Client: This site on murein transglycosylase asks a binder to cover a greasy, tryptophan-bearing helix while also satisfying the charged side chains around it. How do we serve both?

The target is: MKSKSRPWLPIAIAIAAIGSGGVWWWQARHSQSHDESIQAAGGIYEMDPAVIKAVIWRESRFKEDARGAAGELGLMQIRDAAANEWAKAEKIRNFHHGHLINAKSNVLAGTWYLKKWLKRAPHPDNPLPFALAAYNAGPGKAREWAKDTNSSTQFIERIDYPATKDYVLSVQEKAAEYRASTAHPAKD

Our starting minibinder, 90 residues long, is: NEYIEKLIEELIEELIQDNLFIIIFEVMLEILKKILKYVIDNSDDDDDDKEDIKALKALIKAFEEFLKQLKRERDFIQFVLQFLIRKMEQ

Predicted structure:
Amino acid sequence: MKSKSRPWLPIAIAIAAIGSGGVWWWQARHSQSHDESIQAAGGIYEMDPAVIKAVIWRESRFKEDARGAAGELGLMQIRDAAANEWAKAEKIRNFHHGHLINAKSNVLAGTWYLKKWLKRAPHPDNPLPFALAAYNAGPGKAREWAKDTNSSTQFIERIDYPATKDYVLSVQEKAAEYRASTAHPAKD
Amino acid sequence: NEYIEKLIEELIEELIQDNLFIIIFEVMLEILKKILKYVIDNSDDDDDDKEDIKALKALIKAFEEFLKQLKRERDFIQFVLQFLIRKMEQ
């Protein structure tokens, strides 16, 4: 077997190294703090930033590249249907669900979808448990559990999906923790 | 509010970086394609040439896949920027 000169090989190796480094740099950019996106989405959609942050924690643990088994994408685990509702409501043209890999857009769309269910919650004492249940389990189940309830406490008791009940309780608890941290802004 | 302005600034920086990366990776991809053509045109069908072609094709495919990802992100950042600017004007 004859050995051949490969004058192109150093160039191909350099391109592979530069390409790998570039991909690494690009991916590292996506590991940033999300506080500004959370605050902006809260302002745009009139949503408590602590609630937005708690949903991100519960859905993805702040992993921008999280993908759920049912096709959920990103920080707030957004499905195709909810993403398209957001794009239609905000008149975003040429929208595709895959665009929500972008963390900033993901938080905007997810916050909008959660706010949609806050507005439709039947419990004036606390609309959040209904909205979280609708976000996690779908609006059909949330309305079923809300039937003949007069308070958010009764609603939570009616949730018969253990995972959804835990979701509602844990997000509310985490949001309260985030609010308490914000109440002391001069300290770490 | 000031958070929307900061988000716009961050998205503009990302857009600039994505455009730069697209240019760089397109140039590198064209060089890889020329190398692959050279290797194919000078092949004598031995096992070393077959391994070289396989490796170059894999590298080209990896660059093409990353370019698709960059272009999707760039295009969507432009739409999000338009959306945020409209929200600031309200």

Consultant: Its two helices offer a mix of hydrophobic and charged groups. Every structure and binding outcome here is predicted rather than measured. Each design is compared with its parent, the best design so far. Swaps are always in the binder, and three-letter names are target residues unless I say otherwise.

Client: Is binding impaired by isoleucine 35 to valine?

Consultant: No, it's predicted to be preserved. The shorter side chain keeps Trp8 but loses Ile11, a contact that seems dispensable. The starting design remains the parent.

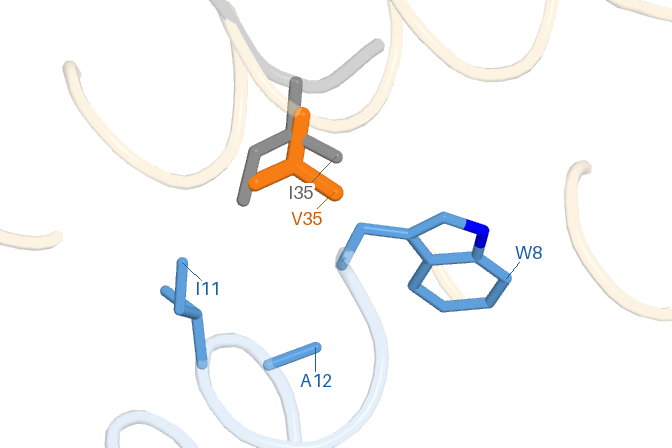
Isoleucine 35 to valine near Trp8 and Ile11, with the old side chain gray, the new one orange and target residues blue. Here and below, any dashes link polar atoms that lie close in one sampled model; only those that persist from model to model count as bonds in the text.

Client: Weaker or stronger with phenylalanine 25 to glutamine and leucine 56 to methionine?

Consultant: Weaker, in the prediction. Methionine lies against Trp8 as leucine does, but glutamine gives up the ring's contacts with Gly19 and Val23 and finds no lasting partner. Binder Glu73 also loses its salt bridge to Arg29. Uncovering the helix may hurt, though neither swap is isolated. Both are dropped.

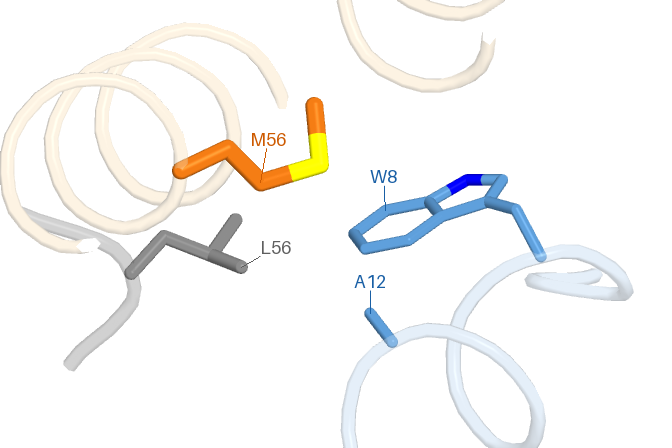
Leucine 56 to methionine beside target Trp8 and Ala12.

Client: Does phenylalanine 25 to lysine with methionine 28 to leucine retain, exceed or fall short of the parent's binding?

Consultant: It's expected to retain it. Leucine takes over methionine's hydrophobic contacts with Ile15 and Ile18. Lysine replaces the ring's packing with a hydrogen bond to the Gly19 backbone, so position 25 apparently needn't be aromatic. As with any tie, the parent stays.

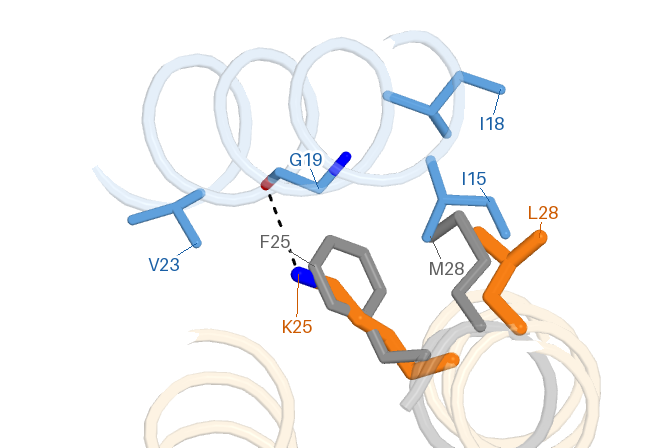
Methionine 28 to leucine and phenylalanine 25 to lysine, with target Ile15, Ile18, Gly19 and Val23.

Client: How does leucine 59 to proline compare with the parent in affinity?

Consultant: The computed affinity matches closely. Leucine rests on Ala16, whereas proline only grazes it. Binder Phe63 picks up Ala16, perhaps compensating, but the contacts don't explain why a helix tolerates proline here.

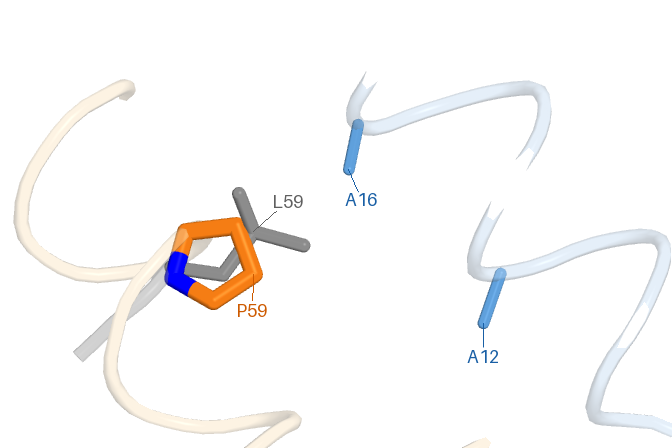
Leucine 59 to proline near target Ala12 and Ala16.

Client: Does glutamine 17 to valine cost us anything?

Consultant: No, modelled binding holds. A hydrogen bond to Arg29 gives way to packing against Trp25 and Arg29, and binder Glu73 loses its salt bridge. The nonpolar gain may offset the polar losses.

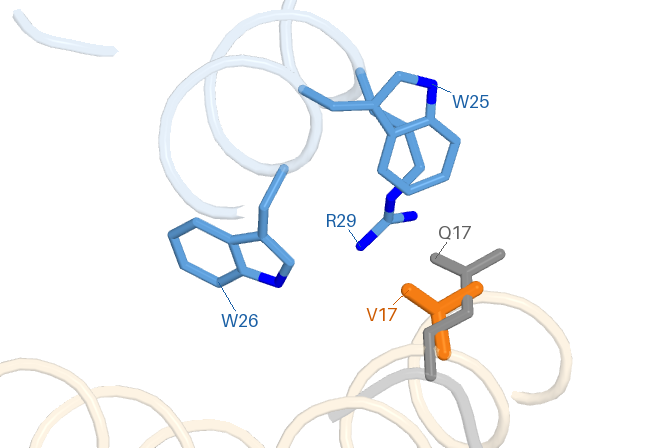
Glutamine 17 to valine among target Trp25, Trp26 and Arg29.

Client: Is binding impaired by phenylalanine 76 to asparagine?

Consultant: Not at all; it's predicted to be enhanced. The ring contacts Phe95, His99 and Ser105, while asparagine sits against His99 and Asn102. Meanwhile binder Phe79 gains Trp86, Phe95 and His99. A smaller, polar residue plausibly suits this loop and lets the neighboring ring settle among the aromatics. This design becomes the parent.

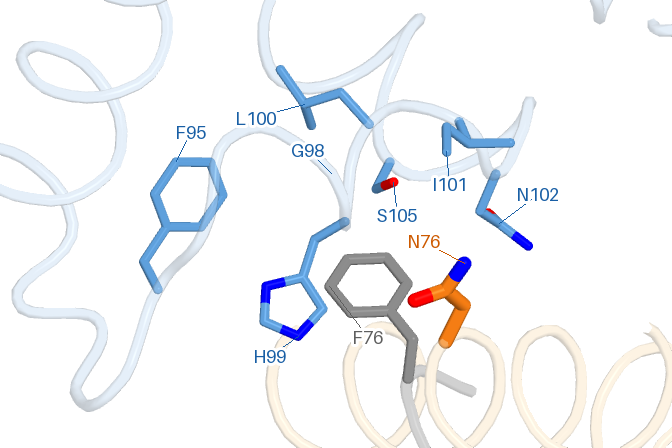
Phenylalanine 76 to asparagine, with target Phe95, His99, Asn102 and Ser105.

Client: Weaker or stronger with glutamate 10 to aspartate?

Consultant: Neither, by prediction. Aspartate makes contact with Glu36, but either acid puts a negative charge beside that one, so any repulsion probably persists. The swap isn't kept.

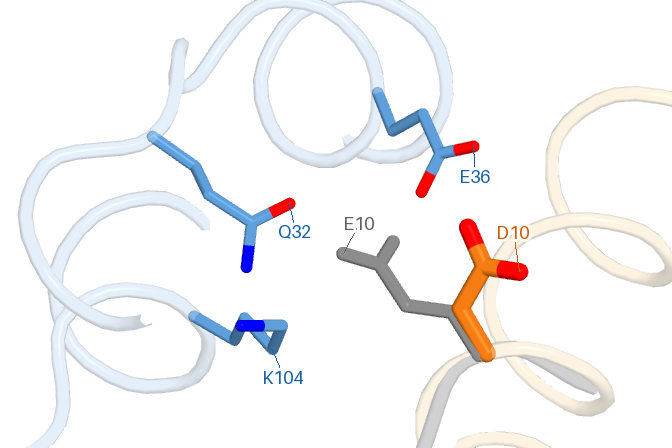
Glutamate 10 to aspartate near target Gln32, Glu36 and Lys104.

Client: With tyrosine 3 to histidine and methionine 28 to histidine, do we retain, exceed or fall short of the parent's binding?

Consultant: We're predicted to exceed it. Binder His3 keeps tyrosine's contacts with Gln39 and Ala40 and adds a hydrogen bond to Glu36. Binder His28 covers Ile15 and Ile18 as methionine does. The new bond is a tempting explanation, but the swaps come together, and binder Asp18 loses a hydrogen bond to Trp26. Both histidines carry forward.

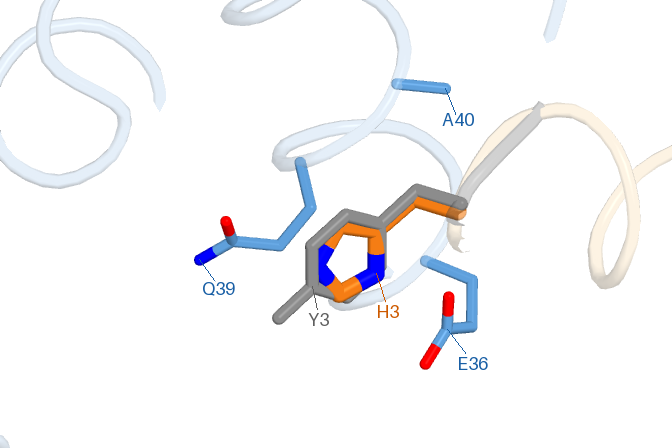
Tyrosine 3 to histidine beside target Glu36, Gln39 and Ala40.

Client: How does affinity compare after glutamate 10 to leucine and phenylalanine 83 to methionine?

Consultant: It falls short of the parent in the prediction. Leucine leans on Glu36, which glutamate only brushes. Methionine, however, keeps just Glu90, where phenylalanine also reaches Trp86, Ile92 and Leu108, and binder Phe79 loses Trp86 and Phe95. I suspect the loosened aromatic cluster, without being able to clear the leucine. Neither swap is kept.

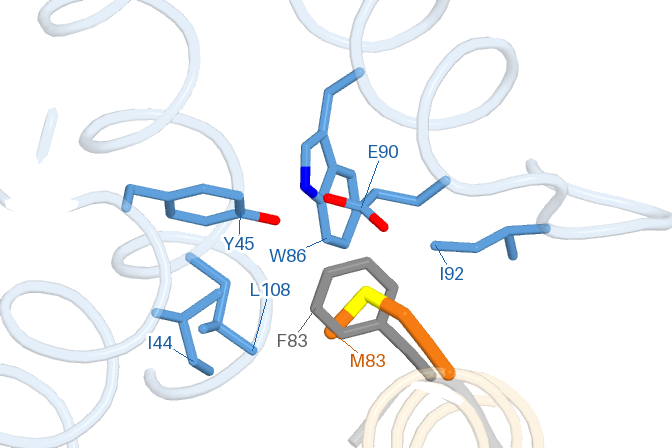
Phenylalanine 83 to methionine among target Trp86, Glu90, Ile92 and Leu108.

Client: Does phenylalanine 63 to histidine cost any binding?

Consultant: No cost is predicted. Phenylalanine lies across Ile15 and Gly19, while histidine hardly reaches Ile15. Other binder residues also cover Ile15, which may cushion the loss.

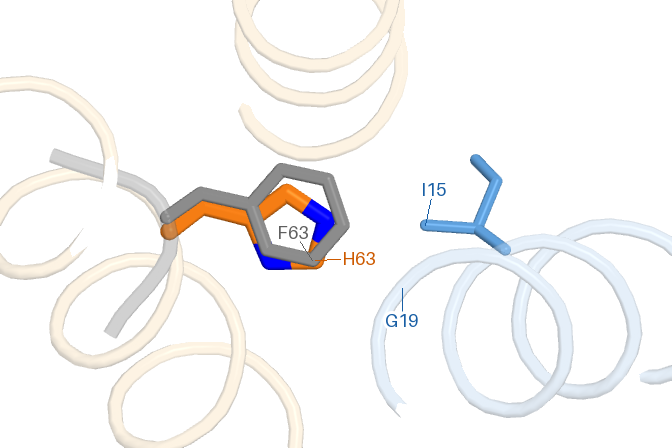
Phenylalanine 63 to histidine near target Ile15 and Gly19.

Client: Does glutamine 69 to isoleucine impair binding?

Consultant: No, computed binding is preserved. Both side chains rest against Trp26, suggesting that this contact doesn't depend on the amide.

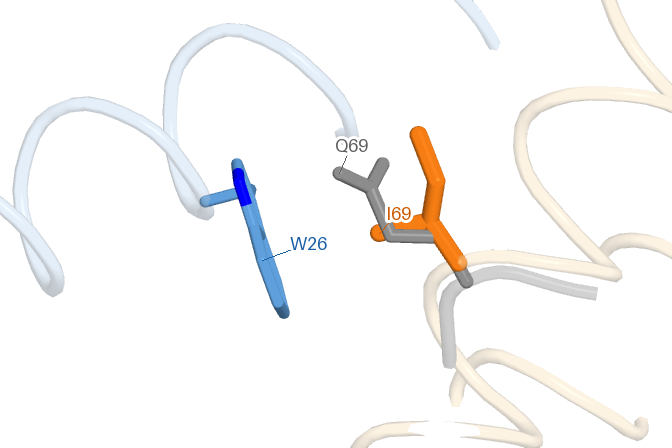
Glutamine 69 to isoleucine beside target Trp26.

Client: Weaker or stronger with leucine 7 to asparagine, phenylalanine 21 to glutamine, tyrosine 38 to valine and isoleucine 77 to asparagine?

Consultant: Neither, as modelled. Binder Asn7 trades leucine's packing against Glu36, Ser37 and Lys104 for contact with Ala40 and a hydrogen bond to the Glu36 backbone. Binder Asn77 hydrogen-bonds to Asn102, which isoleucine only skims. Position 21 keeps Trp25 but loses Gly22, and position 38 lets go of Trp8. New hydrogen bonds may balance the lost packing. The parent is unchanged.

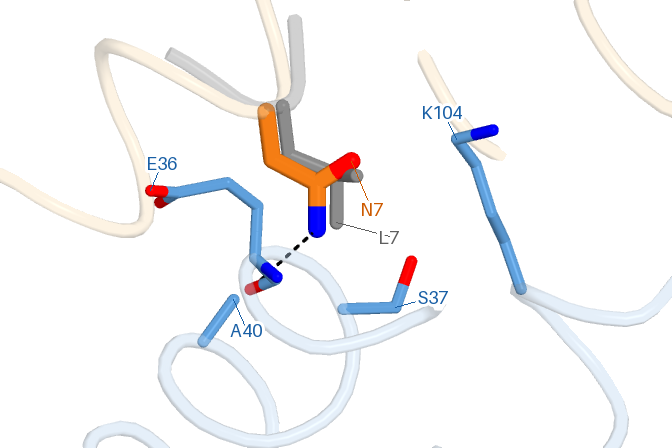
Leucine 7 to asparagine, with target Glu36, Ser37, Ala40 and Lys104.

Client: Does isoleucine 35 to methionine retain, exceed or fall short of the parent's binding?

Consultant: It's predicted to retain it. Contact shifts from Trp8 and Ile11 to Ile11 and Ala12. Given the valine result, this position seems to accept several hydrophobic shapes.

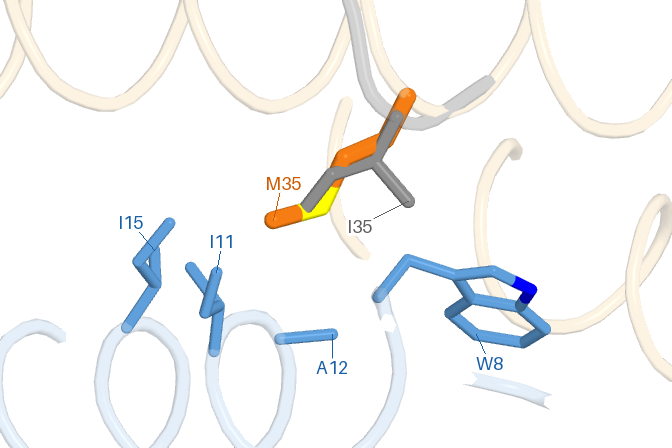
Isoleucine 35 to methionine near target Trp8, Ile11 and Ala12.

Client: I'd like to know how glutamate 14 to aspartate plus glutamate 73 to aspartate compares with the parent.

Consultant: Its expected affinity is much the same. Position 14 moves its salt bridge from Lys104 to Arg29 and adds a backbone hydrogen bond there. Position 73 loses hydrogen bonds to Trp26 and His30 but still touches Trp26 and pairs with Arg29. Both shorter acids thus have a positive partner, which may explain the tie. The parent stays.

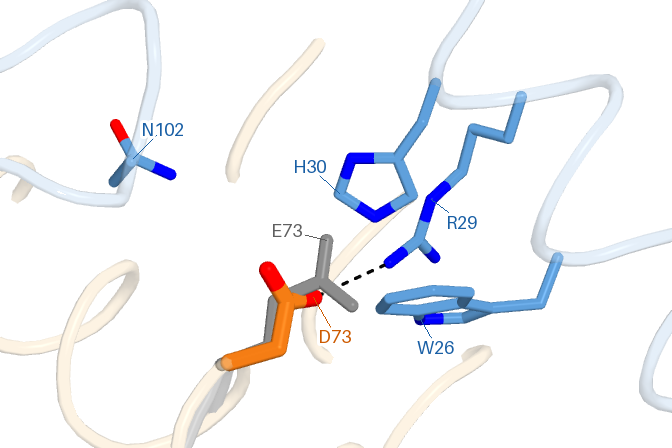
Glutamate 73 to aspartate, with target Trp26, Arg29, His30 and Asn102.

Client: Does leucine 84 to arginine cost us anything?

Consultant: Yes, a great deal of predicted binding is lost. Leucine makes only glancing contact with Ile44 and Leu108. Arginine presses against Ile44, while contacts with Ile18, Trp26 and His99 disappear elsewhere. A long, charged side chain probably fits this hydrophobic patch poorly and unsettles the wider interface. The swap is dropped.

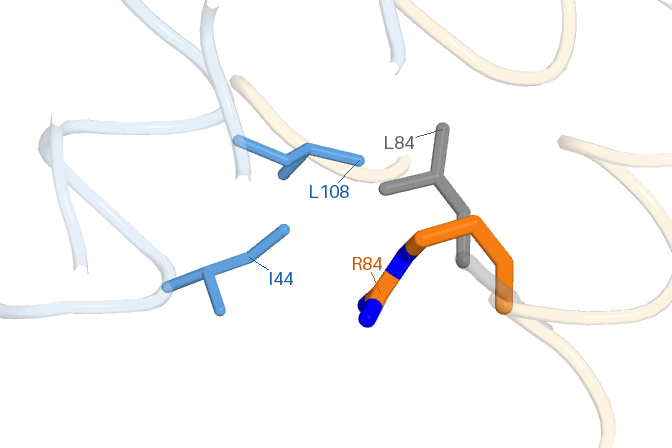
Leucine 84 to arginine beside target Ile44 and Leu108.

Client: Is binding impaired by leucine 7 to lysine?

Consultant: Yes, severely, according to the prediction. Lysine touches Ala40 in place of Glu36, Ser37 and Lys104, and binder His3 loses its hydrogen bond to Glu36. Asparagine is tolerated here alongside other swaps, so losing leucine seems an incomplete explanation. A positive charge near Lys104 may be the trouble. We keep the parent.

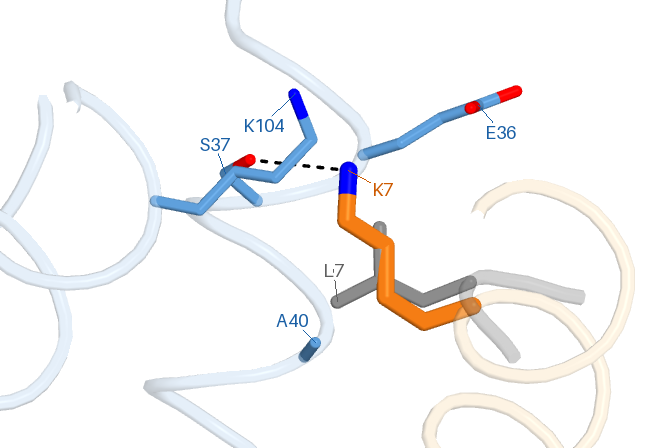
Leucine 7 to lysine among target Glu36, Ser37, Ala40 and Lys104.

Client: Weaker or stronger with leucine 11 to glutamate, glutamate 14 to aspartate, phenylalanine 21 to leucine and glutamate 73 to aspartate?

Consultant: Stronger, as predicted. Where leucine simply touches Lys104, binder Glu11 adds a salt bridge to it and a hydrogen bond to Asn102. Binder Leu21 keeps Gly22 and Trp25 and gains Trp26. The aspartates again pair with Arg29. Since they tie on their own, the gain likely involves position 11, position 21 or both, perhaps with the new glutamate serving the lysine that position 14 leaves. All four swaps carry forward.

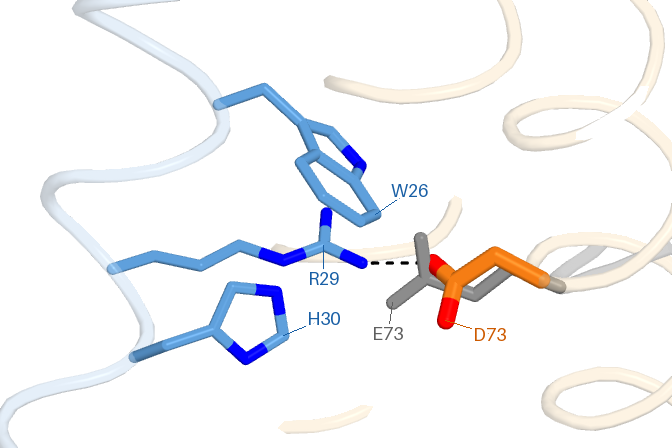
Glutamate 73 to aspartate near target Trp26, Arg29 and His30.

Client: Which design is best overall?

Consultant: That one. It's predicted to bind far better than the start, with a confidently modelled interface. The binder now carries His3, Glu11, Asp14, Leu21, His28, Asp73 and Asn76.

Its sequence is: NEHIEKLIEEEIEDLIQDNLLIIIFEVHLEILKKILKYVIDNSDDDDDDKEDIKALKALIKAFEEFLKQLKRDRDNIQFVLQFLIRKMEQ

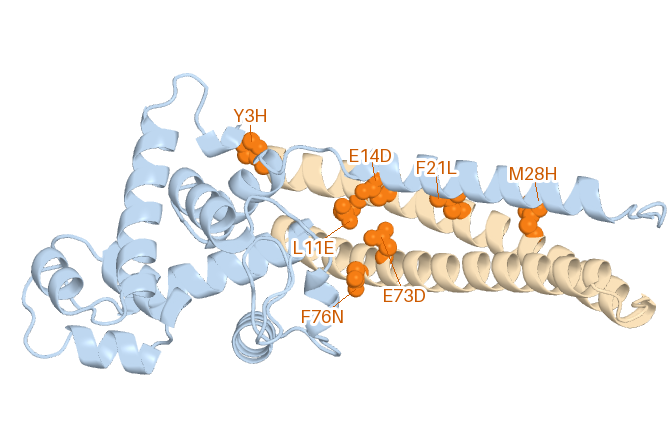
The final complex, with the target pale blue, the binder pale orange and side chains that differ from the start as orange spheres.

Client: So what does this target want from a binder?

Consultant: The predictions favor largely hydrophobic cover along the helix from Trp8 to Trp26, supplied by binder positions including 21, 25, 31, 32, 35, 56, 66 and 70. Exact shape seems negotiable at 28, 35, 59 and 63. They also favor phenylalanines at 79 and 83 against the Trp86 patch, with a small polar residue at 76.

Around that packing, they favor acids at binder positions 14, 18 and 73 for Arg29, and the final model has acids at 44, 49 and 52 for Lys4 and Arg6. An acid at 11 for Lys104 and a hydrogen-bonding residue at 3 for Glu36 both appear in improved designs, though neither is tested alone.

They argue against lysine at 7 and arginine at 84 most of all, and leucine serves at both. More tentatively, since these swaps come with others, avoid methionine at 83 and a side chain at 25 that finds no partner.